Nanobody substitutions against the Mycoplasma ribonuclease P protein component

Target sequence: MKKKYRLLKRPDFEKTLKRGTKVSSSNFICYYLKDLSSLNIRIGIIIPKKKCKSSPNRKYLKRLFWAFSREENLNFFPKVKCVFFYRSEFLQNFSKKRVNFEEMRLDFLSVVLRIENRVNK

Starting nanobody binder, numbered sequentially like the target: QVQLVESGGALVQPGGSLRLSCAASGFTFNPRLMRWYRQAPGKEREWVAGMLRISGSTSYEDSVKGRFTISRDDARNTVYLQMNSLKPEDTAVYYCNVFDGREYWGQGTQVTVSS

This is the structural model for those sequences.
């Protein structure tokens, strides 16, 4: 994932979580906040240590998330800041090593398209 | 069931133009996202262009910007790729892709740019 699509600054995460609108899906919870100062959608992922205690698993889940959010899906999407979480149900089942990459990629895409729809009405 | 059929691929000389069509058939079909991909021999499939239905926003891979245009015709349930100023590097099988909860792919149409 290219840096131009990443949410990198702590204040941006905090503001998005505090003031953003929530969208939920089968695998994700996402908070988003309209951001007209950006040229692109900006995306961050948080995996709370208390929800996933294994550091190697948190690293793997972050790499997996960035594989879902390939650049070709994001170039024409709305100018928002997004903070994603995996749902607790997904994290519980993840320890049993049942990941359907394509289902999760399409679920991610559906969240971004719902955000686009709401922002552009 | 939704089916996508691409057409319009041909052999053209460098500098030429082609218009690819992707006709959708099925019950009710109103995709939120429409895309074109291409795959050259021995290479991975790559994204070329995309269009969002609701906003009408389009985006293009850098090497085709200004030369290719994605569009659609709702009455014909068809997505187009207008390809101008074609180069030998554009030689590939072109695939239509749509998404609206499910992802659908066409079978592809061959474009060959050669003198």
């Amino acid at each position: 994932m290219k840096k131009k699509y990443r949410l990198l600054k702590r204040p941006d995460f905090e503001k998005t979580l505090k003031r953003g609108t929530k969208v939920s899906s089968s695998n994700f919870i996402c908070y988003y906040l309209k951001d007209l100062s950006s040229l692109n959608i900006r995306i961050g992922i948080i995996i709370p240590k208390k929800k996933c205690k294994s550091s190697p698993n948190r690293k793997y889940l972050k790499r997996l998330f960035w594989a879902f959010s390939r650049e070709e899906n994001l170039n024409f999407f709305p100018k928002v800041k997004c903070v994603f979480f995996y749902r607790s149900e997904f994290l519980q089942n993840f320890s049993k090593k049942r990941v359907n990459f394509e289902e999760m990629r399409l679920d991610f895409l559906s969240v971004v398209l719902r955000i686009e729809n709401r922002v552009n009405k | 069931q939704v089916q996508l059929v691409e057409s319009g691929g041909a052999l053209v000389q460098p500098g030429g133009s082609l218009r690819l069509s992707c006709a959708a058939s099925g019950f009710t079909f109103n995709p939120r996202l429409m895309r074109w991909y291409r795959q050259a021999p021995g290479k991975e499939r790559e994204w070329v262009a995309g269009m969002l239905r609701i906003s009408g926003s389009t985006s293009y891979e850098d090497s085709v910007k200004g030369r290719f245009t994605i569009s659609r015709d709702d009455a014909r349930n068809t997505v187009y790729l207008q390809m101008n100023s074609l180069k030998p590097e554009d030689t590939a099988v072109y695939y239509c892709n749509v998404f609206d909860g499910r992802e659908y792919w066409g079978q592809g149409t061959q474009v060959t740019v050669s003198s």

All structures and outcomes here are model predictions rather than experimental results.

Q: The binder's CDR2 loop meets the target's Phe76 through Leu52, Ser59 and, faintly, Ser57. If I introduce phenylalanine in place of Leu52, arginine in place of Ser57 and aspartate in place of Ser59, does predicted binding go down?

A: No, it goes up, and this design becomes the parent sequence. Phe52 trades the target's Phe77 for Leu113, while Asp59 stays against target Phe76. Arg57 hydrogen-bonds to that residue's backbone and forms a salt bridge with target Glu116, despite the nearby positive Lys79. Both hydrophobic packing and charge pairing may contribute.

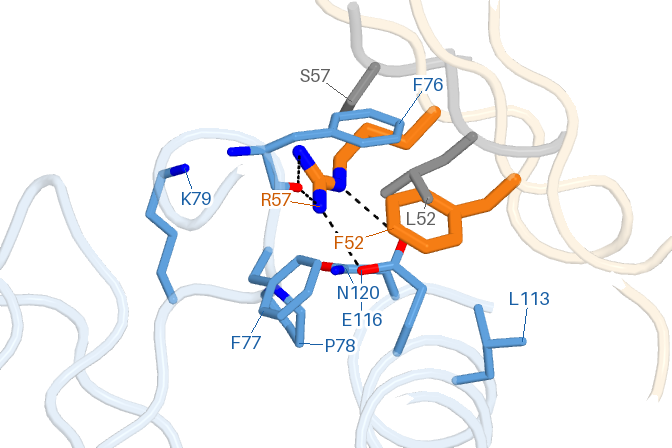
Phe52 and Arg57 by target Phe76, Leu113 and Glu116, with old side chains gray, new ones orange and the target blue. Only one of the repeated predictions is pictured each time, with dashes for its possible hydrogen bonds; the text goes by what most predictions agree on, which may be fewer bonds.

Q: Phe52 and Arg57 engage the target's Phe76 and Glu116, and Ile54 its Asn117. Is predicted binding lower or higher with leucine in place of Phe52, tyrosine in place of Ile54 and glutamate in place of Arg57?

A: Lower. Tyr54 adds contact with target Glu116, but Leu52 misses Leu113, and Glu57 makes neither the salt bridge nor the backbone bond. An acid probably suits the neighborhood of Glu116 poorly.

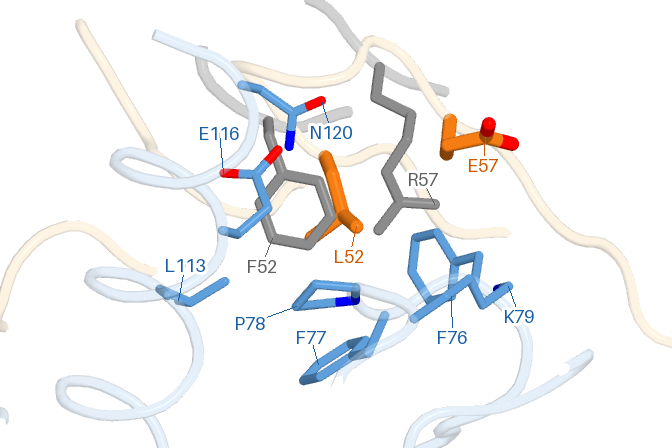
Leu52 and Glu57 near target Phe76, Leu113 and Glu116.

Q: Phe52 and Asp59 rest on the target's Phe76, while Asp100 in CDR3 has no lasting contact. Which way is affinity predicted to shift with asparagine in place of Phe52, serine in place of Asp59 and asparagine in place of Asp100?

A: Sharply downward. Asn52 hydrogen-bonds to the target's Glu116 and Phe76 backbone, and Ser59 to its Asn75. However, Asn52 misses target Leu113, and binder Arg35 loses its salt bridge to target Glu72. The new bonds apparently cannot make up for this.

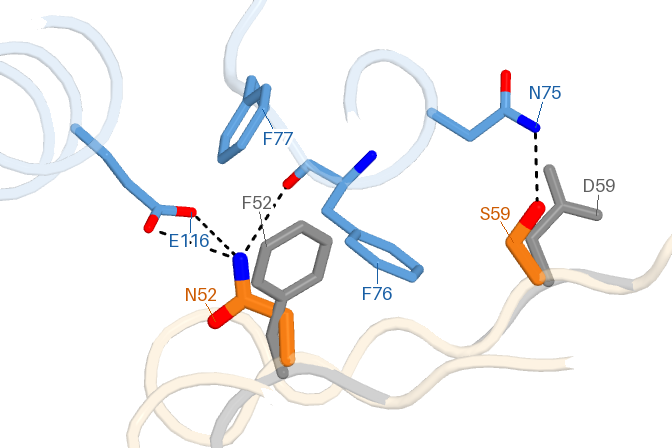
Asn52 and Ser59 by target Asn75, Phe76 and Glu116, with the parent overlaid on the new pose.

Q: Phe52 and Asp59 touch the target's Phe76, and Phe99 in CDR3 covers its helical Leu106, Leu109, Ser110 and Leu113. Does predicted binding fall with histidine in place of both Phe52 and Phe99, and glycine in place of Asp59?

A: Yes, steeply. His52 loses target Leu113, His99 keeps only Leu109 and Leu113, and Gly59 grazes Phe76. Histidine's smaller, more polar ring is probably a poor match for these leucines.

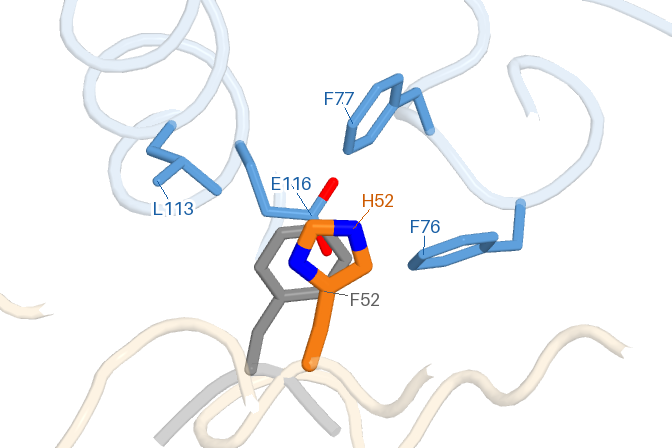
His52 among target Phe76, Phe77, Leu113 and Glu116.

Q: Ser55 and Arg57 bond to the target's Glu116, and Phe99 covers its leucines. Is predicted binding lower or higher with glycine in place of both Ser55 and Arg57, and isoleucine in place of Phe99?

A: Much lower. No reliable binding arrangement emerges, so new contacts are unknown. Glycine has no side chain to offer Glu116, which may be part of the cause.

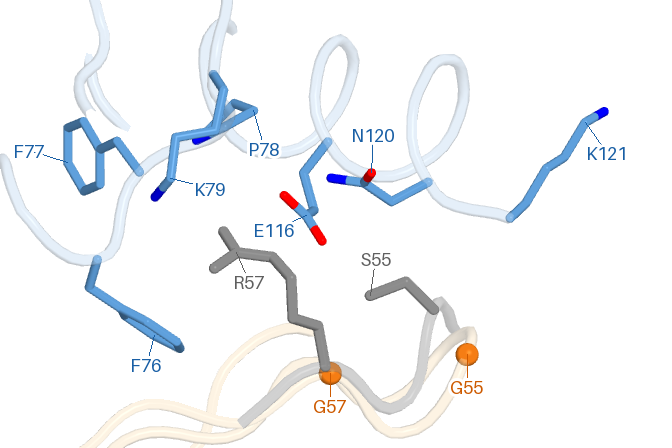
Gly55 and Gly57 near target Phe76 and Glu116, overlaid on the parent's pose.

Q: Met51 grazes the target's Phe76, while Ser55 and Arg57 hold its Glu116. Predict the shift in affinity with tryptophan in place of Met51, arginine in place of Ser55 and leucine in place of Arg57.

A: Affinity likely drops a long way, and the binder's placement is uncertain. Leucine cannot form a salt bridge, and the bulkier residues at 51 and 55 may crowd the loop.

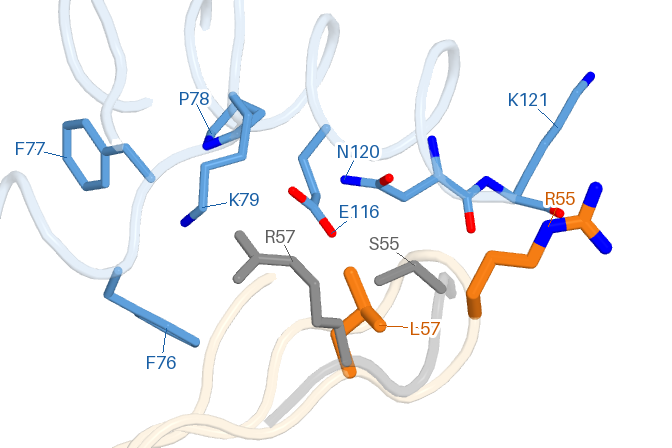
Arg55 and Leu57 near target Glu116 and Asn120, overlaid on the parent's pose.

Q: Phe52 and Ser55 meet the target's Glu116, and Asp59 its Phe76. If I introduce aspartate in place of Phe52, asparagine in place of Ser55 and leucine in place of Asp59, does predicted binding go down?

A: Yes, greatly. Asn55 preserves the hydrogen bond to target Glu116, and Leu59 lies against Asn75 and Phe76. Asp52, though, gives up target Leu113 and puts a negative charge beside Glu116, where it is probably repelled.

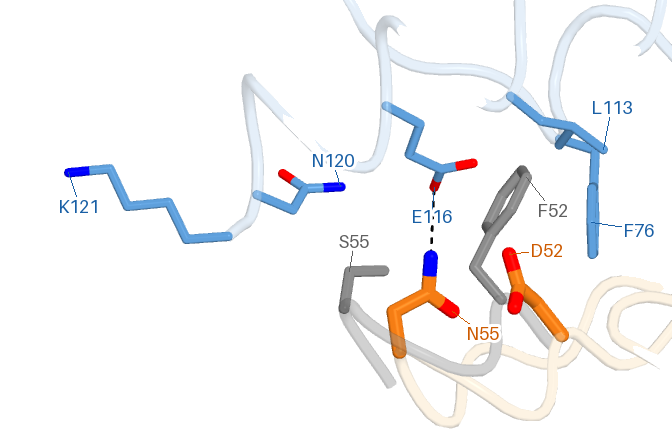
Asp52 and Asn55 near target Phe76, Glu116 and Asn120.

Q: Phe52 and Asp59 contact the target's Phe76, and Ile54 its Asn117. Is predicted binding lower or higher with leucine in place of Phe52, tyrosine in place of Ile54 and serine in place of Asp59?

A: Lower. Ser59 hydrogen-bonds to target Asn75 and Tyr54 stays on Asn117, but Leu52 again misses Leu113. Binder Arg57, though unchanged, loses its salt bridge, suggesting that this pairing depends on its neighbors.

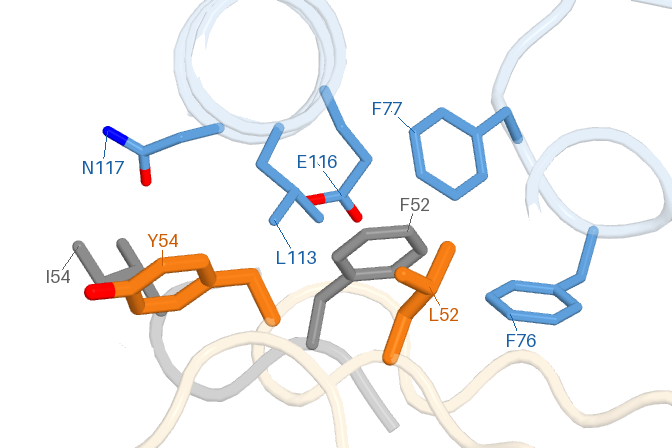
Leu52 and Tyr54 by target Phe76, Leu113 and Asn117.

Q: In CDR1, Leu33 touches the target's Phe76, Leu109 and Leu113, and Arg35 pairs with its Glu72; in CDR2, Ser55 bonds to its Glu116. Predict the shift in affinity with alanine in place of Leu33, serine in place of Arg35 and arginine in place of Ser55.

A: Affinity likely falls heavily, and the model cannot dock the binder with confidence. Shortening the CDR1 side chains plausibly sacrifices both hydrophobic contact and a charge pair, though Arg55 may also matter.

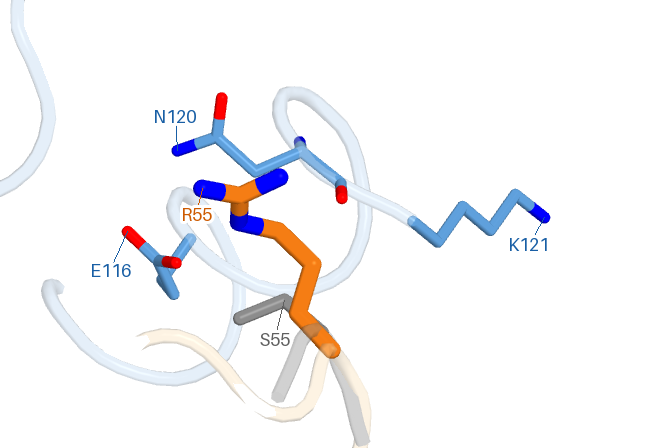
Arg55 near target Glu116 and Asn120, overlaid on the parent's pose.

Q: Ser55 bonds to the target's Glu116, Asp59 touches its Phe76, and Phe99 covers its leucines. Does predicted binding fall with isoleucine in place of Ser55, glycine in place of Asp59 and tyrosine in place of Phe99?

A: Yes, markedly, and the binder shifts position. Ile55 has no hydroxyl to bond with target Glu116, Gly59 skims Phe76, and Tyr99 keeps the leucines but loses Ser110. The missing hydrogen bond and a polar group among the leucines are both possible causes.

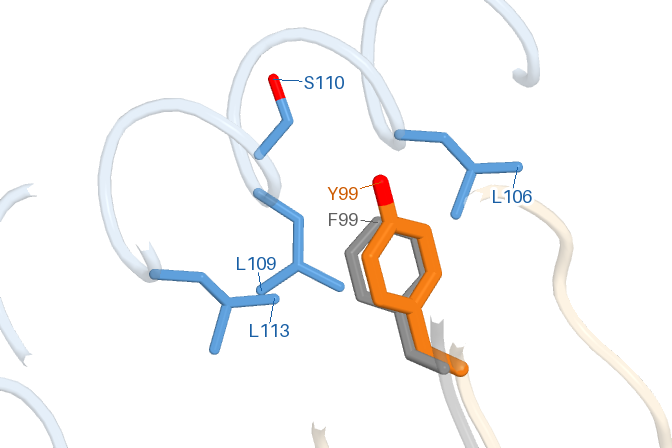
Tyr99 against target Leu106, Leu109, Ser110 and Leu113.

Q: Arg32 touches the target's Leu113, Gly50 grazes its Phe76, and Arg57 pairs with its Glu116. Is predicted binding lower or higher with lysine in place of both Arg32 and Arg57, and isoleucine in place of Gly50?

A: Far lower, with no trustworthy model of the complex. Lysine keeps the charge but lacks arginine's broad hydrogen-bonding group, and isoleucine may not fit where glycine sat.

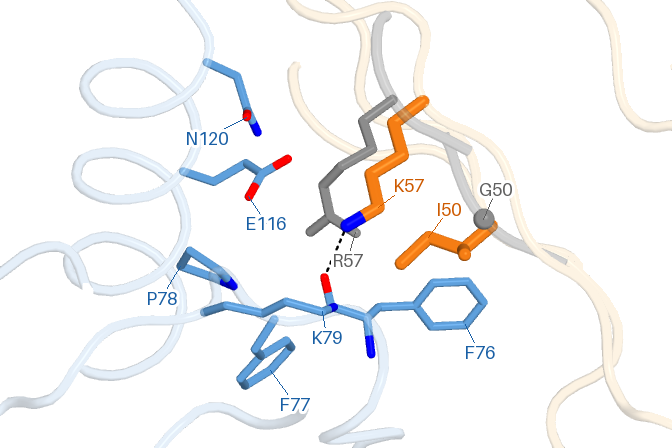
Lys57 and Ile50 near target Phe76 and Glu116.

Q: Thr58 skims the target's Phe76, Asp59 rests on it, and Gly101 has no lasting contact. Predict the shift in affinity with isoleucine in place of Thr58, glycine in place of Asp59 and serine in place of Gly101.

A: Affinity likely rises, and this design becomes the parent sequence. Ile58 and Gly59 only brush target Phe76, and Ser101 makes no stable contact, so contacts do not explain the gain. The earlier losses involving Gly59 probably owed more to its companion substitutions.

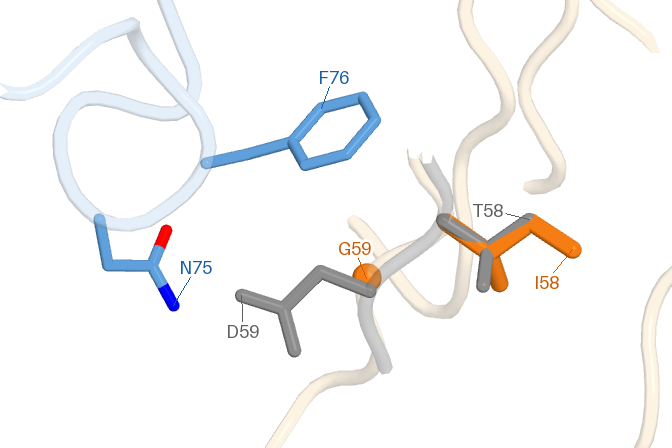
Ile58 and Gly59 near target Asn75 and Phe76.

Q: Thr28, Arg53 and Asp100, one in each CDR, have no lasting target contact. If I introduce isoleucine in place of Thr28, tyrosine in place of Arg53 and asparagine in place of Asp100, does predicted binding go down?

A: No, it goes up, and this is the new parent sequence. The new residues make no stable contact either. In the binder's framework, however, Tyr37 now hydrogen-bonds to the backbone of target Glu71, and Arg45 forms a salt bridge with it. The benefit may be indirect, through how the binder sits.

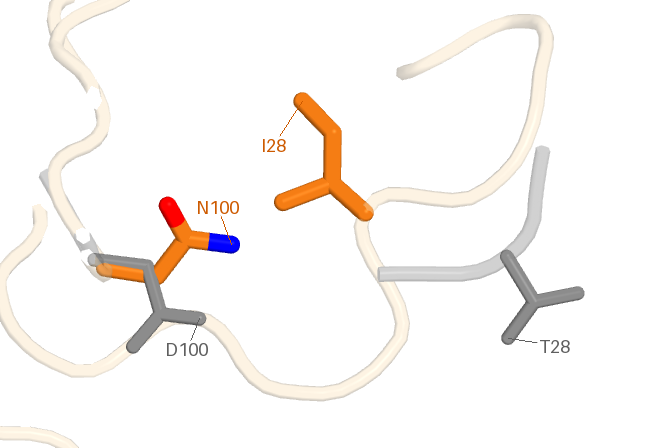
Ile28 and Asn100, with no target residue close enough to be drawn.

Q: Arg32 and Phe99 touch the target's Leu113, and Gly59 skims its Phe76. Is predicted binding lower or higher with lysine in place of Arg32, leucine in place of Gly59 and methionine in place of Phe99?

A: Much lower. Leu59 settles on target Phe76, but Lys32 hardly reaches Leu113 and Met99 loses Ser110. Binder Tyr37 also loses its bond to target Glu71. Flexible methionine may cover the helix less well than a flat ring.

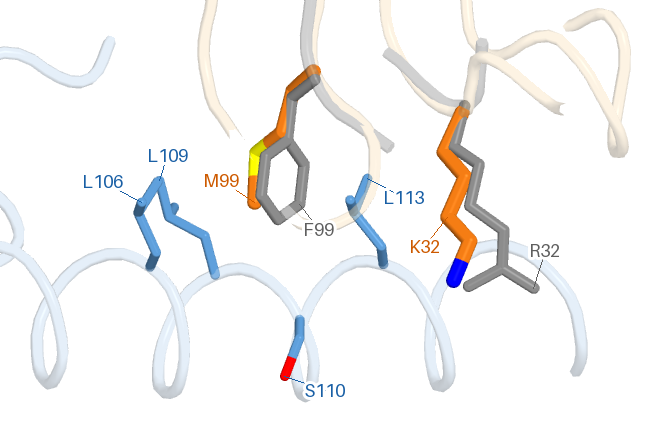
Met99 and Lys32 by target Leu106, Leu109, Ser110 and Leu113.

Q: Arg32 and Phe52 contact the target's Leu113, and Ile54 its Asn117. Predict the shift in affinity with lysine in place of Arg32, serine in place of Phe52 and valine in place of Ile54.

A: Affinity likely drops sharply. Ser52 hydrogen-bonds to target Glu116 and Val54 touches Glu116 and Asn117, but Ser52 misses Leu113 and Lys32 only grazes it. Thinner packing there, and the loss of both framework bonds to target Glu71, probably outweigh the additions.

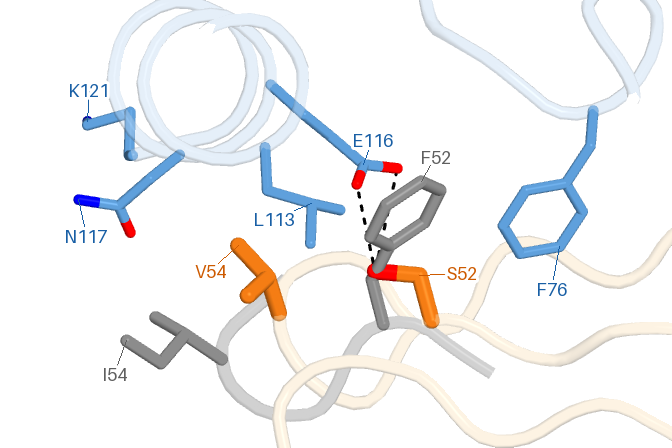
Ser52 and Val54 near target Phe76, Glu116 and Asn117.

Q: Phe52 reaches the target's Leu113, Ile54 its Asn117 and Arg57 its Glu116. In the current parent sequence, does predicted binding fall with leucine in place of Phe52, tyrosine in place of Ile54 and glutamate in place of Arg57?

A: Yes, and by more than when this trio was tried before. Tyr54 stays on target Asn117, but Leu52 misses Leu113 and Glu57 merely rests on Phe76. This parent also has framework bonds to target Glu71 to lose, which may explain the larger drop.

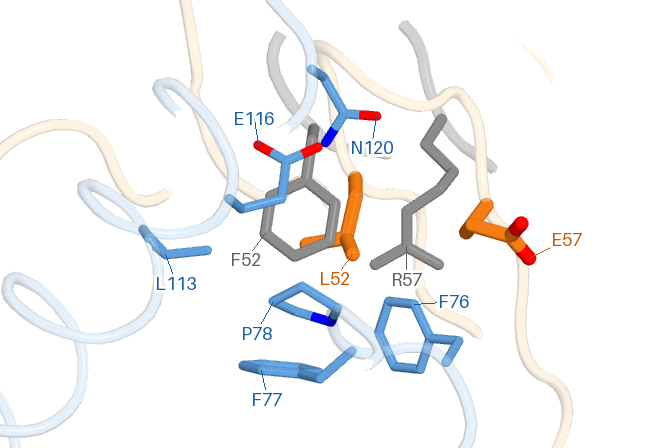
Leu52 and Glu57 beside target Phe76, Leu113 and Glu116.

Q: Gly50 and Met51 brush the target's Phe76, and Phe52 sits against it. Is predicted binding lower or higher with tyrosine in place of Gly50, tryptophan in place of Met51 and asparagine in place of Phe52?

A: Far lower. Tyr50 meets target Phe76, Tyr50 and Asn52 both hydrogen-bond to target Glu116, and Trp51 has no stable contact. Position 52 leaves target Phe76 and Leu113, however, while binder Ser55 and the framework lose their bonds. The new polar contacts seem a poor exchange.

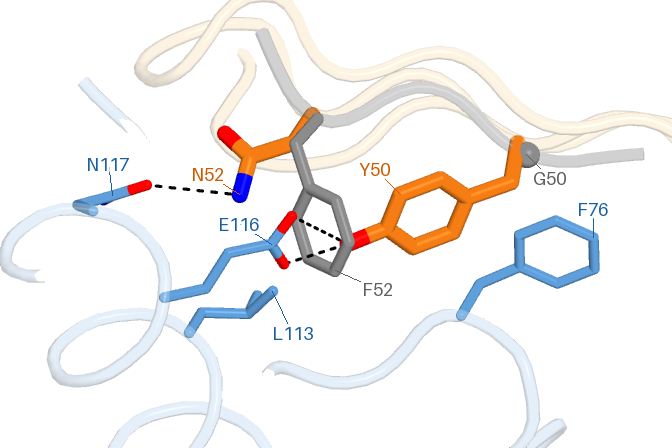
Asn52 and Tyr50 by target Phe76, Glu116 and Asn117.

Q: Arg32 and Phe52 touch the target's Leu113, and Gly59 skims its Phe76. Predict the shift in affinity with leucine in place of Arg32, arginine in place of Phe52 and serine in place of Gly59.

A: Affinity likely falls steeply, and no dependable arrangement is found. A charge at position 52 may be costly between the target's hydrophobic Phe76 and Leu113, even with Glu116 nearby.

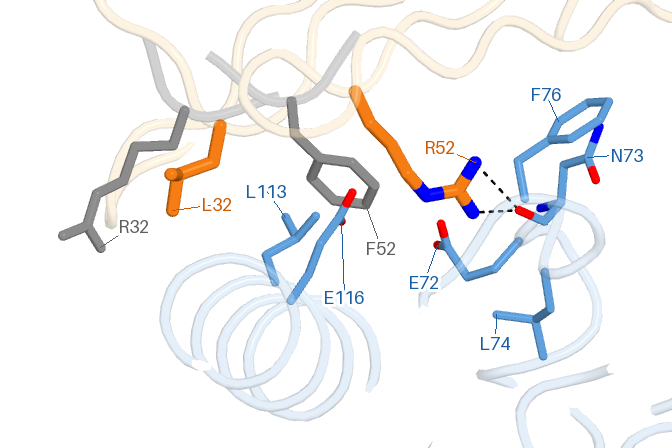
Arg52 and Leu32 with target Phe76, Leu113 and Glu116.

Q: Phe52 and Ser55 meet the target's Glu116, while Glu103 pairs with its Arg105 and lies near its Glu102 and Leu106. Does predicted binding fall with tyrosine in place of Phe52, histidine in place of Ser55 and methionine in place of Glu103?

A: Yes, severely, and where the binder sits is unclear. Methionine cannot keep the salt bridge, and the larger CDR2 side chains may fit poorly, but these effects cannot be separated.

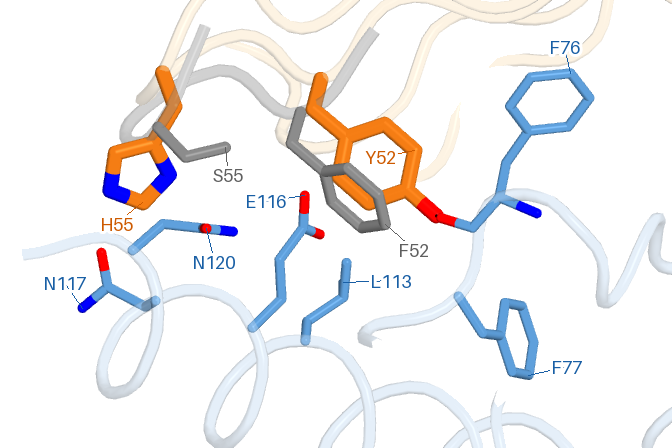
Tyr52 and His55 with target Phe76, Glu116 and Asn120.

The best design carries Ile28, Phe52, Tyr53, Arg57, Ile58, Gly59, Asn100 and Ser101. It is predicted to bind far better than the starting nanobody, with a confidently modelled interface.

Its sequence: QVQLVESGGALVQPGGSLRLSCAASGFIFNPRLMRWYRQAPGKEREWVAGMFYISGRIGYEDSVKGRFTISRDDARNTVYLQMNSLKPEDTAVYYCNVFNSREYWGQGTQVTVSS

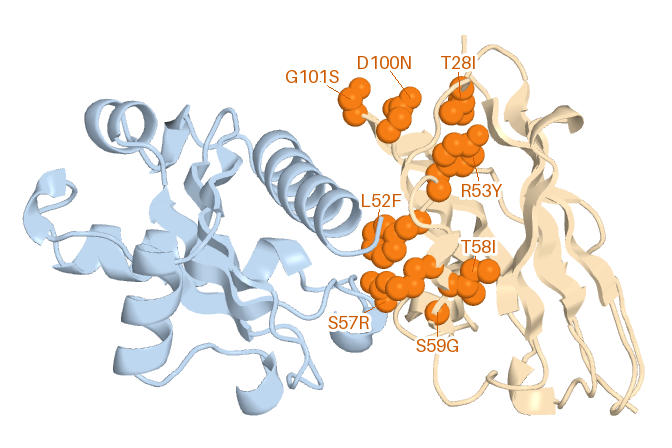
The final complex, with the target pale blue, the binder pale orange and side chains that differ from the start as orange spheres.

The predictions favor a binder that covers the target's Phe76 and its helical Leu106, Leu109 and Leu113 with hydrophobic side chains. Phenylalanine suits binder positions 52 and 99, supported by Leu33, Trp47 and Arg32. Around this core, they favor Arg57 and the small hydroxyl of Ser55 facing target Glu116, Arg35 facing target Glu72, Tyr37 and Arg45 facing target Glu71, and Glu103 facing target Arg105. Binder position 59 can do without a side chain.

They disfavor replacing either phenylalanine, placing acids near target Glu116, adding bulk at binder positions 50, 51 or 55, and trading hydrophobic packing for extra hydrogen bonds. Because substitutions always come in groups, these preferences are inferences from patterns across the designs.